Nanobody substitutions against a YcfA RNA-binding protein

The target is the putative RNA-binding protein YcfA (HicA-like mRNA interferase family) from Actinomycetes: MGSRWPSVNAPKMLRLLQKLGYVITRQNGSHRYLQAEGHGVIIFAFHDSATIAPHIVRKILIRDVGLTIDEAWEVLKHV

The starting nanobody, our first lead, is: EVQLVESGGGLVQAGGSLGLSCSASGLISSILVMGWYRQAPGKQREFVARIYPGGLEIYADTVKGRFTISRDNAKNTVYLQMNSLKPEDTAVYYCSSREGNEPPYWGQGTLVTVSS

Predicted complex (target, then binder):
């Protein structure tokens, strides 16, 4: 019981981050560097076939992007 | 430090359409989540719509399909196109903007009155 963070396929997570305002500025192999004005760089180091674990999804949205918990839940409905 | 100026409010007949705009100015350094809230007399302020810089749009269930939010990032301006208006949409509409977890900035509000 209780709320759980979902796992998210890497392409879907990347698309969500782009919809939030991140742009791919550099790519080295499987590492895509995402940048948004006023935010730190996110290193998106996932192969397109990967599924991103729930705790990583939470970390990206809360810590890296800076969303509130409620906001993160709302945007996740669009993956 | 961020200032929001709304325009476009007014009186419109039920079934009609109205467009609102909101320009952000001041110290704008980063991603601004922009959106609209509304407050009818005697009610709490409620969420209407929100748009992220990359184009993700979020709508309250009560306005889905009737309202469209959009933004012009170069002008730091958000728009709310309101169609199929109902008397229940009568409210003061407030523009908002926010970065991350920081408290939002609010405009002064613009009155929309929908007559039956």
């Amino acid at each position: 019981m209780g709320s759980r963070w979902p796992s998210v396929n890497a392409p879907k997570m990347l698309r969500l981050l782009q919809k939030l305002g991140y742009v791919i500025t550099r790519q080295n192999g499987s590492h895509r560097y995402l940048q948004a004005e006023g935010h730190g760089v996110i290193i998106f180091a996932f192969h397109d076939s990967a599924t991103i674990a729930p705790h990583i999804v939470r970390k990206i949205l809360i810590r890296d992007v800076g969303l509130t918990i409620d906001e993160a839940w709302e945007v996740l409905k669009h993956v | 430090e961020v200032q929001l100026v709304e325009s476009g409010g007014g009186l419109v007949q039920a079934g009609g359409s109205l467009g609102l705009s909101c320009s952000a100015s001041g110290l704008i350094s980063s991603i601004l989540v922009m959106g609209w809230y509304r407050q009818a007399p005697g009610k709490q302020r409620e969420f209407v719509a929100r748009i992220y810089p990359g184009g993700l749009e979020i709508y309250a269930d009560t306005v889905k399909g009737r309202f469209t939010i959009s933004r012009d990032n170069a002008k730091n301006t958000v728009y709310l196109q309101m169609n199929s208006l109902k008397p229940e949409d009568t409210a003061v509409y407030y523009c908002s903007s926010r970065e991350g977890n920081e408290p939002p900035y609010w405009g002064q509000g613009t009155l929309v009155t929908v007559s039956s």

The site spans target helix residues K19, L20, E71, E74, V75 and H78, plus loops around H39 and G66. The nanobody meets the helices mainly through CDR2, while CDR1 and CDR3 reach the loops. Numbering is sequential along each chain, rather than by an antibody scheme, and substitutions are always in the nanobody. All structures and binding changes here are computed, not measured.

1. Problem: Does P53R in CDR2 raise, lower or preserve predicted binding? Solution: It raises it, and this mutant becomes the current lead. Proline only grazes target K19, L20 and G21, whereas arginine rests against G21 and hydrogen-bonds to the target's E37 backbone. Nanobody S30 and E99 also gain hydrogen bonds to target H39, so the benefit may be indirect.

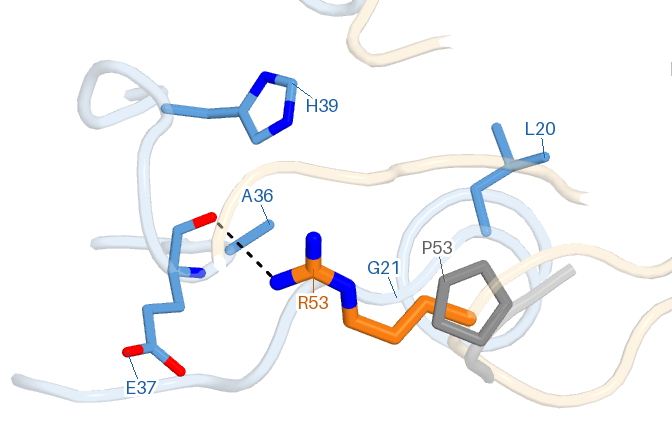
P53R near target G21, E37 and H39, with the old side chain gray, the new one orange and target residues blue. In every panel, a dashed line is a polar contact in that particular model; some don't hold up in repeat predictions, and the text doesn't count them.

2. Problem: Is Y52M in CDR2 a predicted upgrade over the current lead? Solution: No, it is a large downgrade. Methionine keeps target L20 and L67 but trades V75 for E71, and nanobody G55 and L56 lose their backbone bonds to target K19. A flexible chain probably supports the loop less well than a ring.

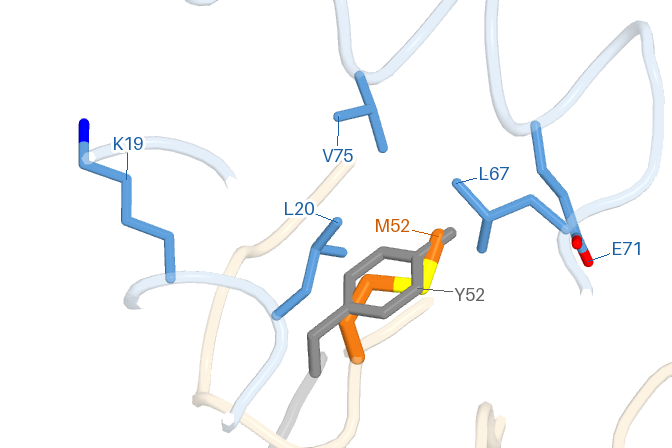
Y52M beside target L20, L67, E71 and V75.

3. Problem: Which way does predicted affinity move with G100P in CDR3? Solution: Upward, so the current lead takes it on. Glycine just brushes target V65 and G66, while proline lies against target H39. Its ring may also stiffen CDR3 in a useful shape.

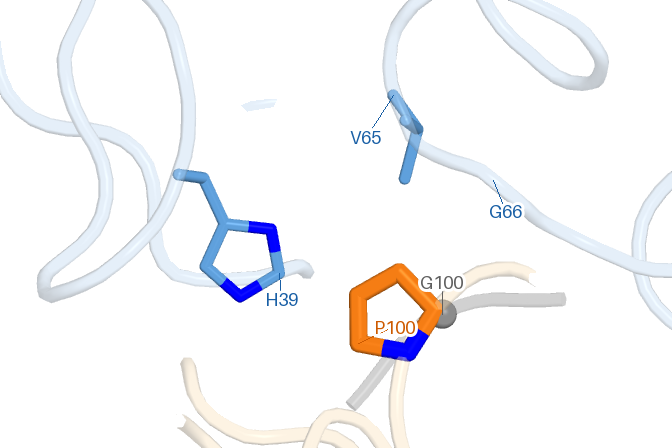
G100P with target H39, V65 and G66.

4. Problem: With budget only for predicted improvements, does S30G+N101H qualify? Solution: It qualifies; modelled binding rises, and both are carried forward. In CDR1, glycine gives up serine's contacts with target E37 and G38 but bonds to H39 through its backbone. In CDR3, histidine keeps asparagine's hold on target G66 and also leans on R63, hydrogen-bonding to its backbone. Neither substitution can be credited alone.

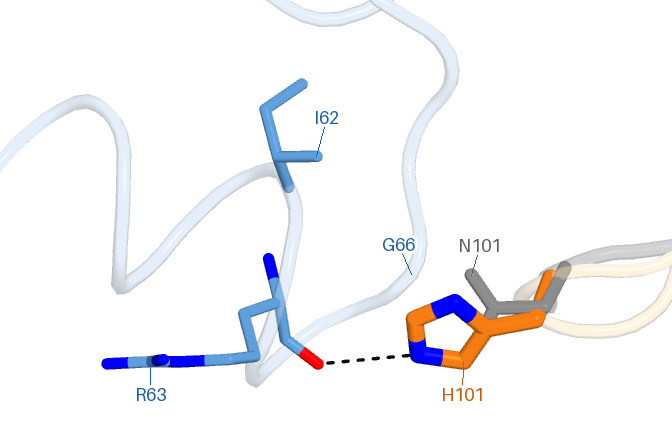
N101H with target I62, R63 and G66.

5. Problem: Gain, loss or no change in predicted binding from L56D in CDR2? Solution: A large loss. Leucine nestles among target K19, V75 and H78. Aspartate hydrogen-bonds to H78 but loses V75 and the backbone bond to K19. Placing a charge on this largely nonpolar patch is probably costly.

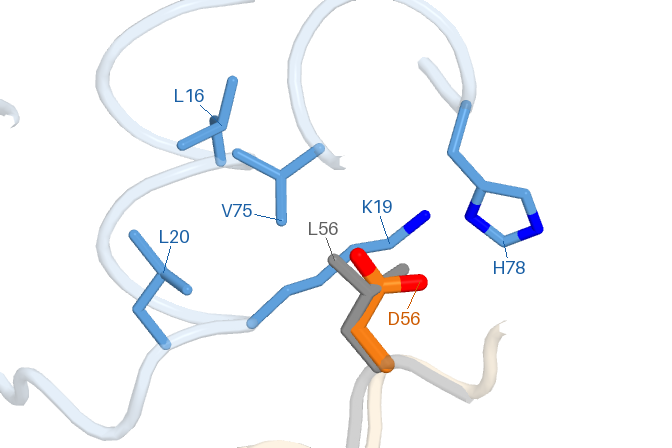
L56D among target K19, V75 and H78.

6. Problem: Does L56G do anything to predicted binding? Solution: Yes, it weakens it, though less than aspartate does. The backbone bond to target K19 survives, but the side-chain contacts with K19, V75 and H78 vanish, suggesting that leucine's nonpolar bulk matters in itself.

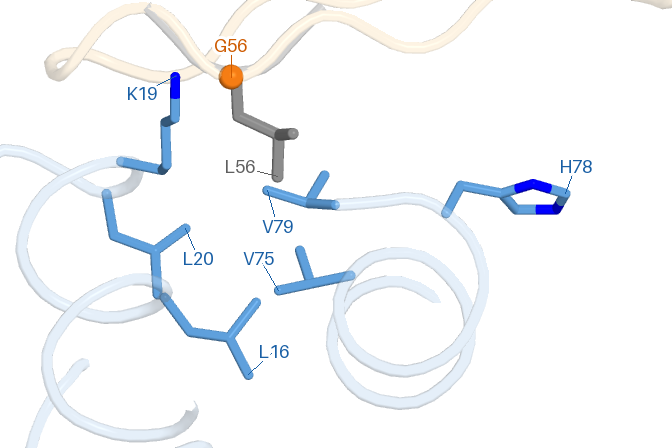
L56G facing target K19, V75 and H78.

7. Problem: Does L32R in CDR1 raise, lower or preserve modelled binding? Solution: It lowers it. Leucine touches target L67, whereas arginine finds no lasting partner, and nanobody L56 loses its backbone bond to target K19. A long, charged chain seems ill suited to this hydrophobic spot.

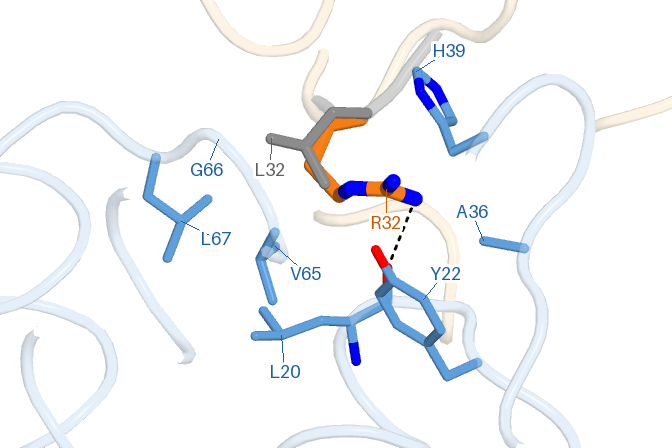
L32R near target V65, G66 and L67.

8. Problem: Is R53A a predicted upgrade? Solution: No, it is a sideways move, and R53 stays. Alanine loses the close fit to target G21 and the salt bridge arginine now makes with target E37, at little apparent cost. The earlier gain may therefore owe more to removing proline than to adding arginine.

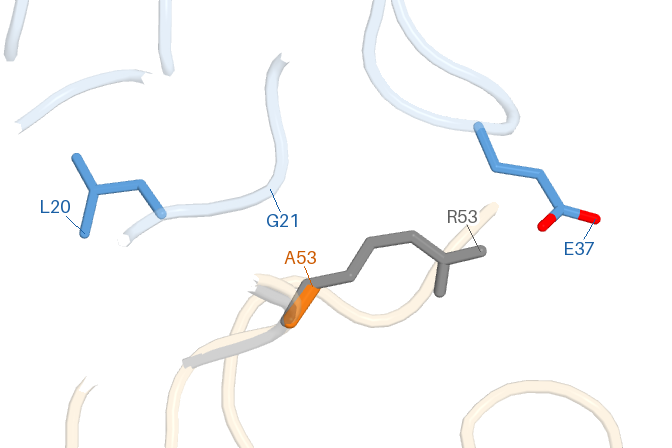
R53A beside target L20, G21 and E37.

9. Problem: Which way does computed affinity move with P100K+H101G in CDR3? Solution: Downward. Lysine exchanges proline's contact with target H39 for G66 and hydrogen bonds to the target backbone at R63 and D64. Glycine loses histidine's grip on R63 and G66. Either substitution could be responsible.

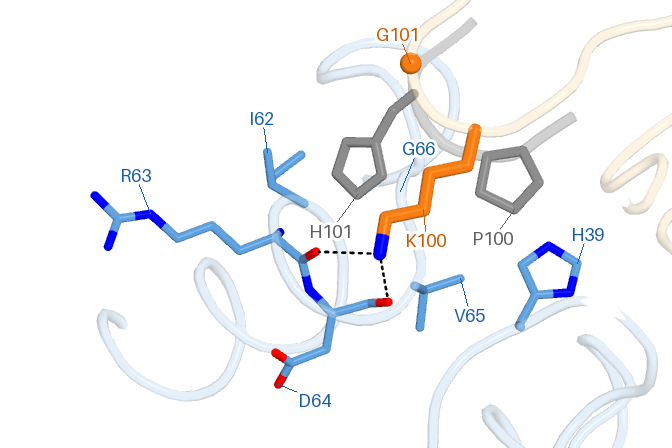
P100K+H101G with target H39, R63, D64 and G66.

10. Problem: If only predicted improvements are funded, does P100K alone qualify? Solution: It does not; modelled binding falls even with H101 present. Lysine keeps target H39, adds V65 and G66, and bonds to the D64 backbone. These added contacts do not explain the drop, which may reflect the loss of proline's rigidity.

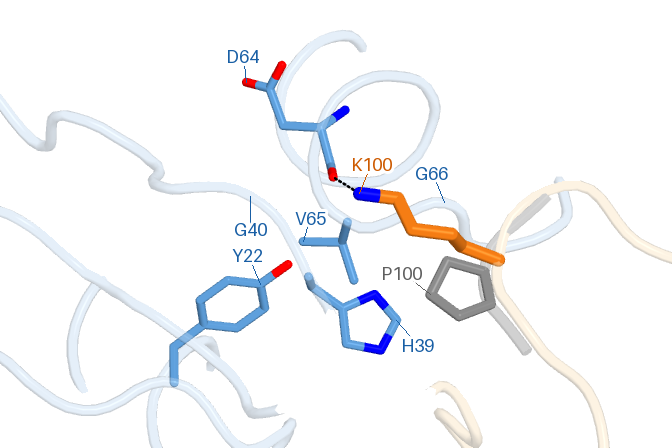
P100K with target H39, D64, V65 and G66.

11. Problem: Gain, loss or no change in predicted binding from Y52W? Solution: Essentially no change, so Y52 stays. Tryptophan still covers target L20, L67 and V75, adding E71 while dropping the hydrogen bond tyrosine makes to target E74. An aromatic ring appears more important than the hydroxyl.

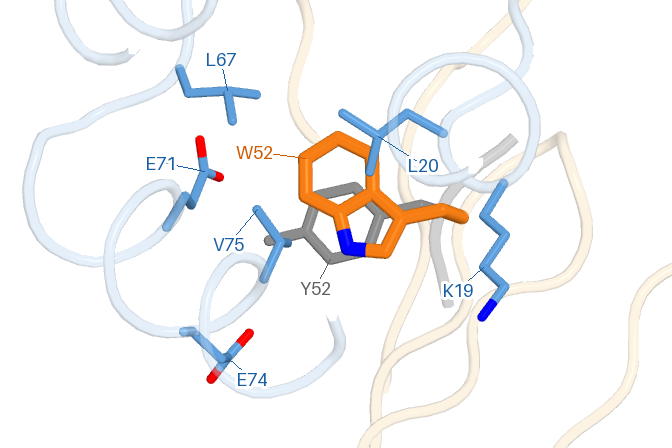
Y52W against target L20, L67, E71, E74 and V75.

12. Problem: Does Y52D+L56F in CDR2 do anything to predicted binding? Solution: Yes, it weakens it greatly. No reliable bound arrangement emerges, so the new contacts are unknown. Replacing the ring over target L20, L67 and V75 with an acid close to E74 is a plausible cause, but phenylalanine's share cannot be separated.

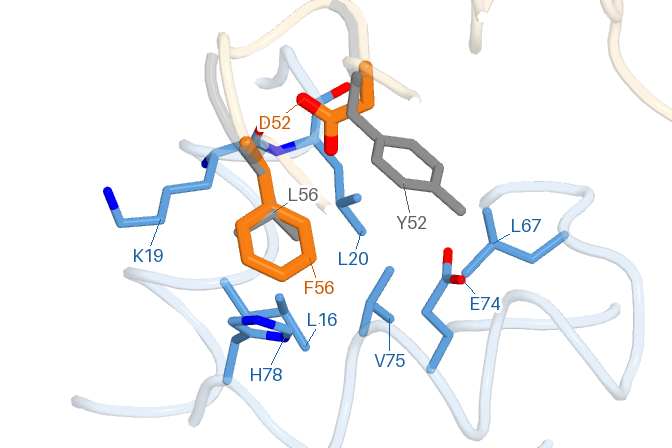
Y52D+L56F laid onto the earlier design's pose, near target K19, L20, E74 and V75.

13. Problem: Does Y52K raise, lower or preserve predicted binding? Solution: It lowers it sharply. Lysine forms a salt bridge with target E74 and keeps L20, but loses L67 and V75, while nanobody G55 loses its backbone bond to target K19. Charge pairing apparently cannot replace the ring's broad nonpolar contact.

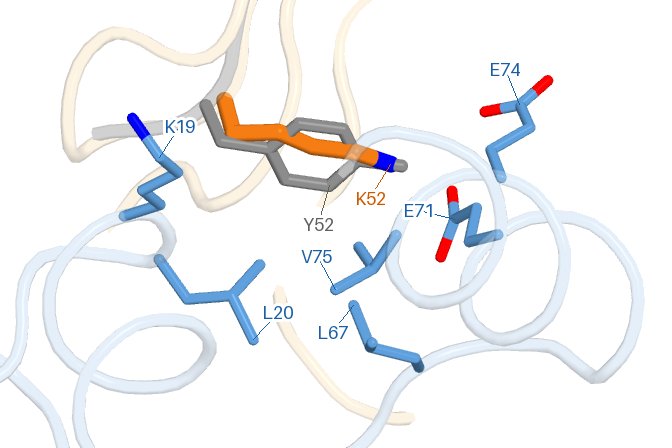
Y52K near target L20, L67, E74 and V75.

14. Problem: Is R98M in CDR3 a predicted upgrade? Solution: No, it is a downgrade. Arginine makes a salt bridge with target E71 and a hydrogen bond to the target's G66 backbone. Uncharged methionine makes neither and only skims E71, which likely explains the decline.

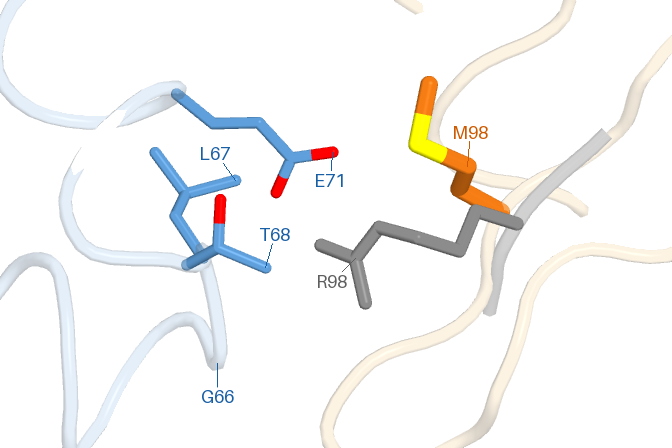
R98M with target G66, T68 and E71.

15. Problem: Which way does expected affinity move with G54Y in CDR2? Solution: Steeply downward. Tyrosine reaches target G21, but the backbone bonds from nanobody positions 54, 55 and 56 to target K19 all disappear. The turn probably needs glycine's small size or backbone freedom to sit this close.

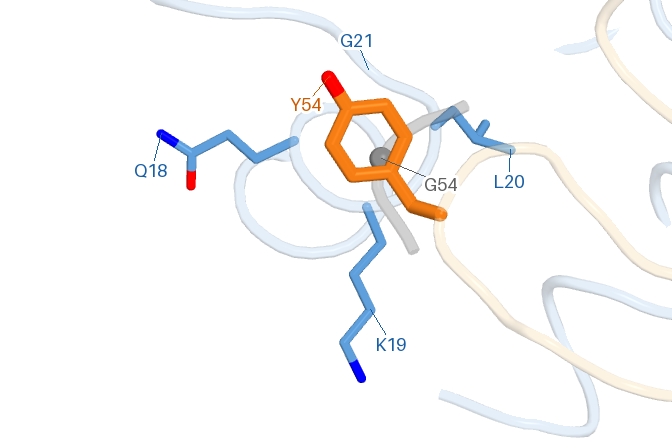
G54Y beside target K19, L20 and G21.

16. Problem: On a budget reserved for predicted improvements, does L56F+P100S qualify? Solution: It does not; computed binding drops. Phenylalanine retains leucine's neighbors and adds target L16, but loses the backbone bond to target K19. Serine swaps proline's contact with target H39 for a hydrogen bond to the V65 backbone. The loss cannot be assigned to either alone.

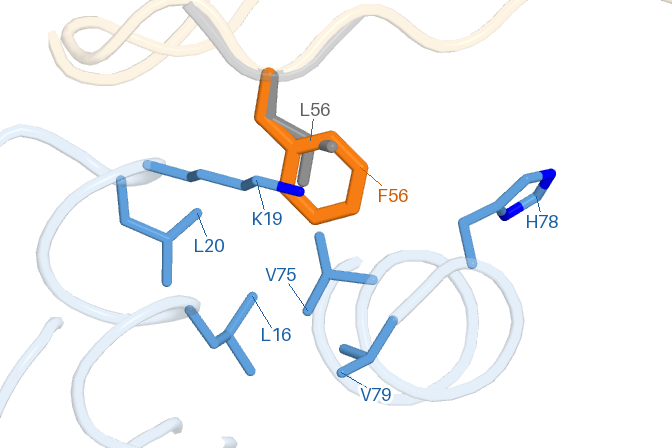
L56F among target L16, K19, V75 and H78.

The best design overall is mutant 4, carrying S30G+P53R+G100P+N101H, and it is predicted to bind far better than the start, with a confidently modelled interface: EVQLVESGGGLVQAGGSLGLSCSASGLISGILVMGWYRQAPGKQREFVARIYRGGLEIYADTVKGRFTISRDNAKNTVYLQMNSLKPEDTAVYYCSSREPHEPPYWGQGTLVTVSS

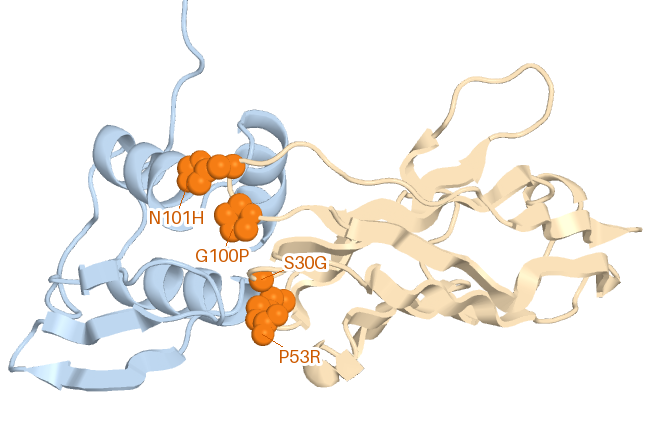
The final complex, with the target pale blue, the nanobody pale orange and side chains that differ from the start as orange spheres.

For this target, the predictions favor a CDR2 with an aromatic residue at 52 over target L20, L67 and V75, glycine at 54 in a turn whose backbone bonds to target K19, and leucine at 56 against target V75 and H78. Nanobody position 53 accepts arginine or alanine. In the other loops, they favor leucine at 32 beside target L67, arginine at 98 paired with target E71, and proline at 100 against target H39, with G30 and H101 supported only as a pair. They argue against charge at nanobody positions 32, 52 and 56, bulk at 54, and trading a ring at 52 or 100 for a flexible chain, even one that adds a polar bond.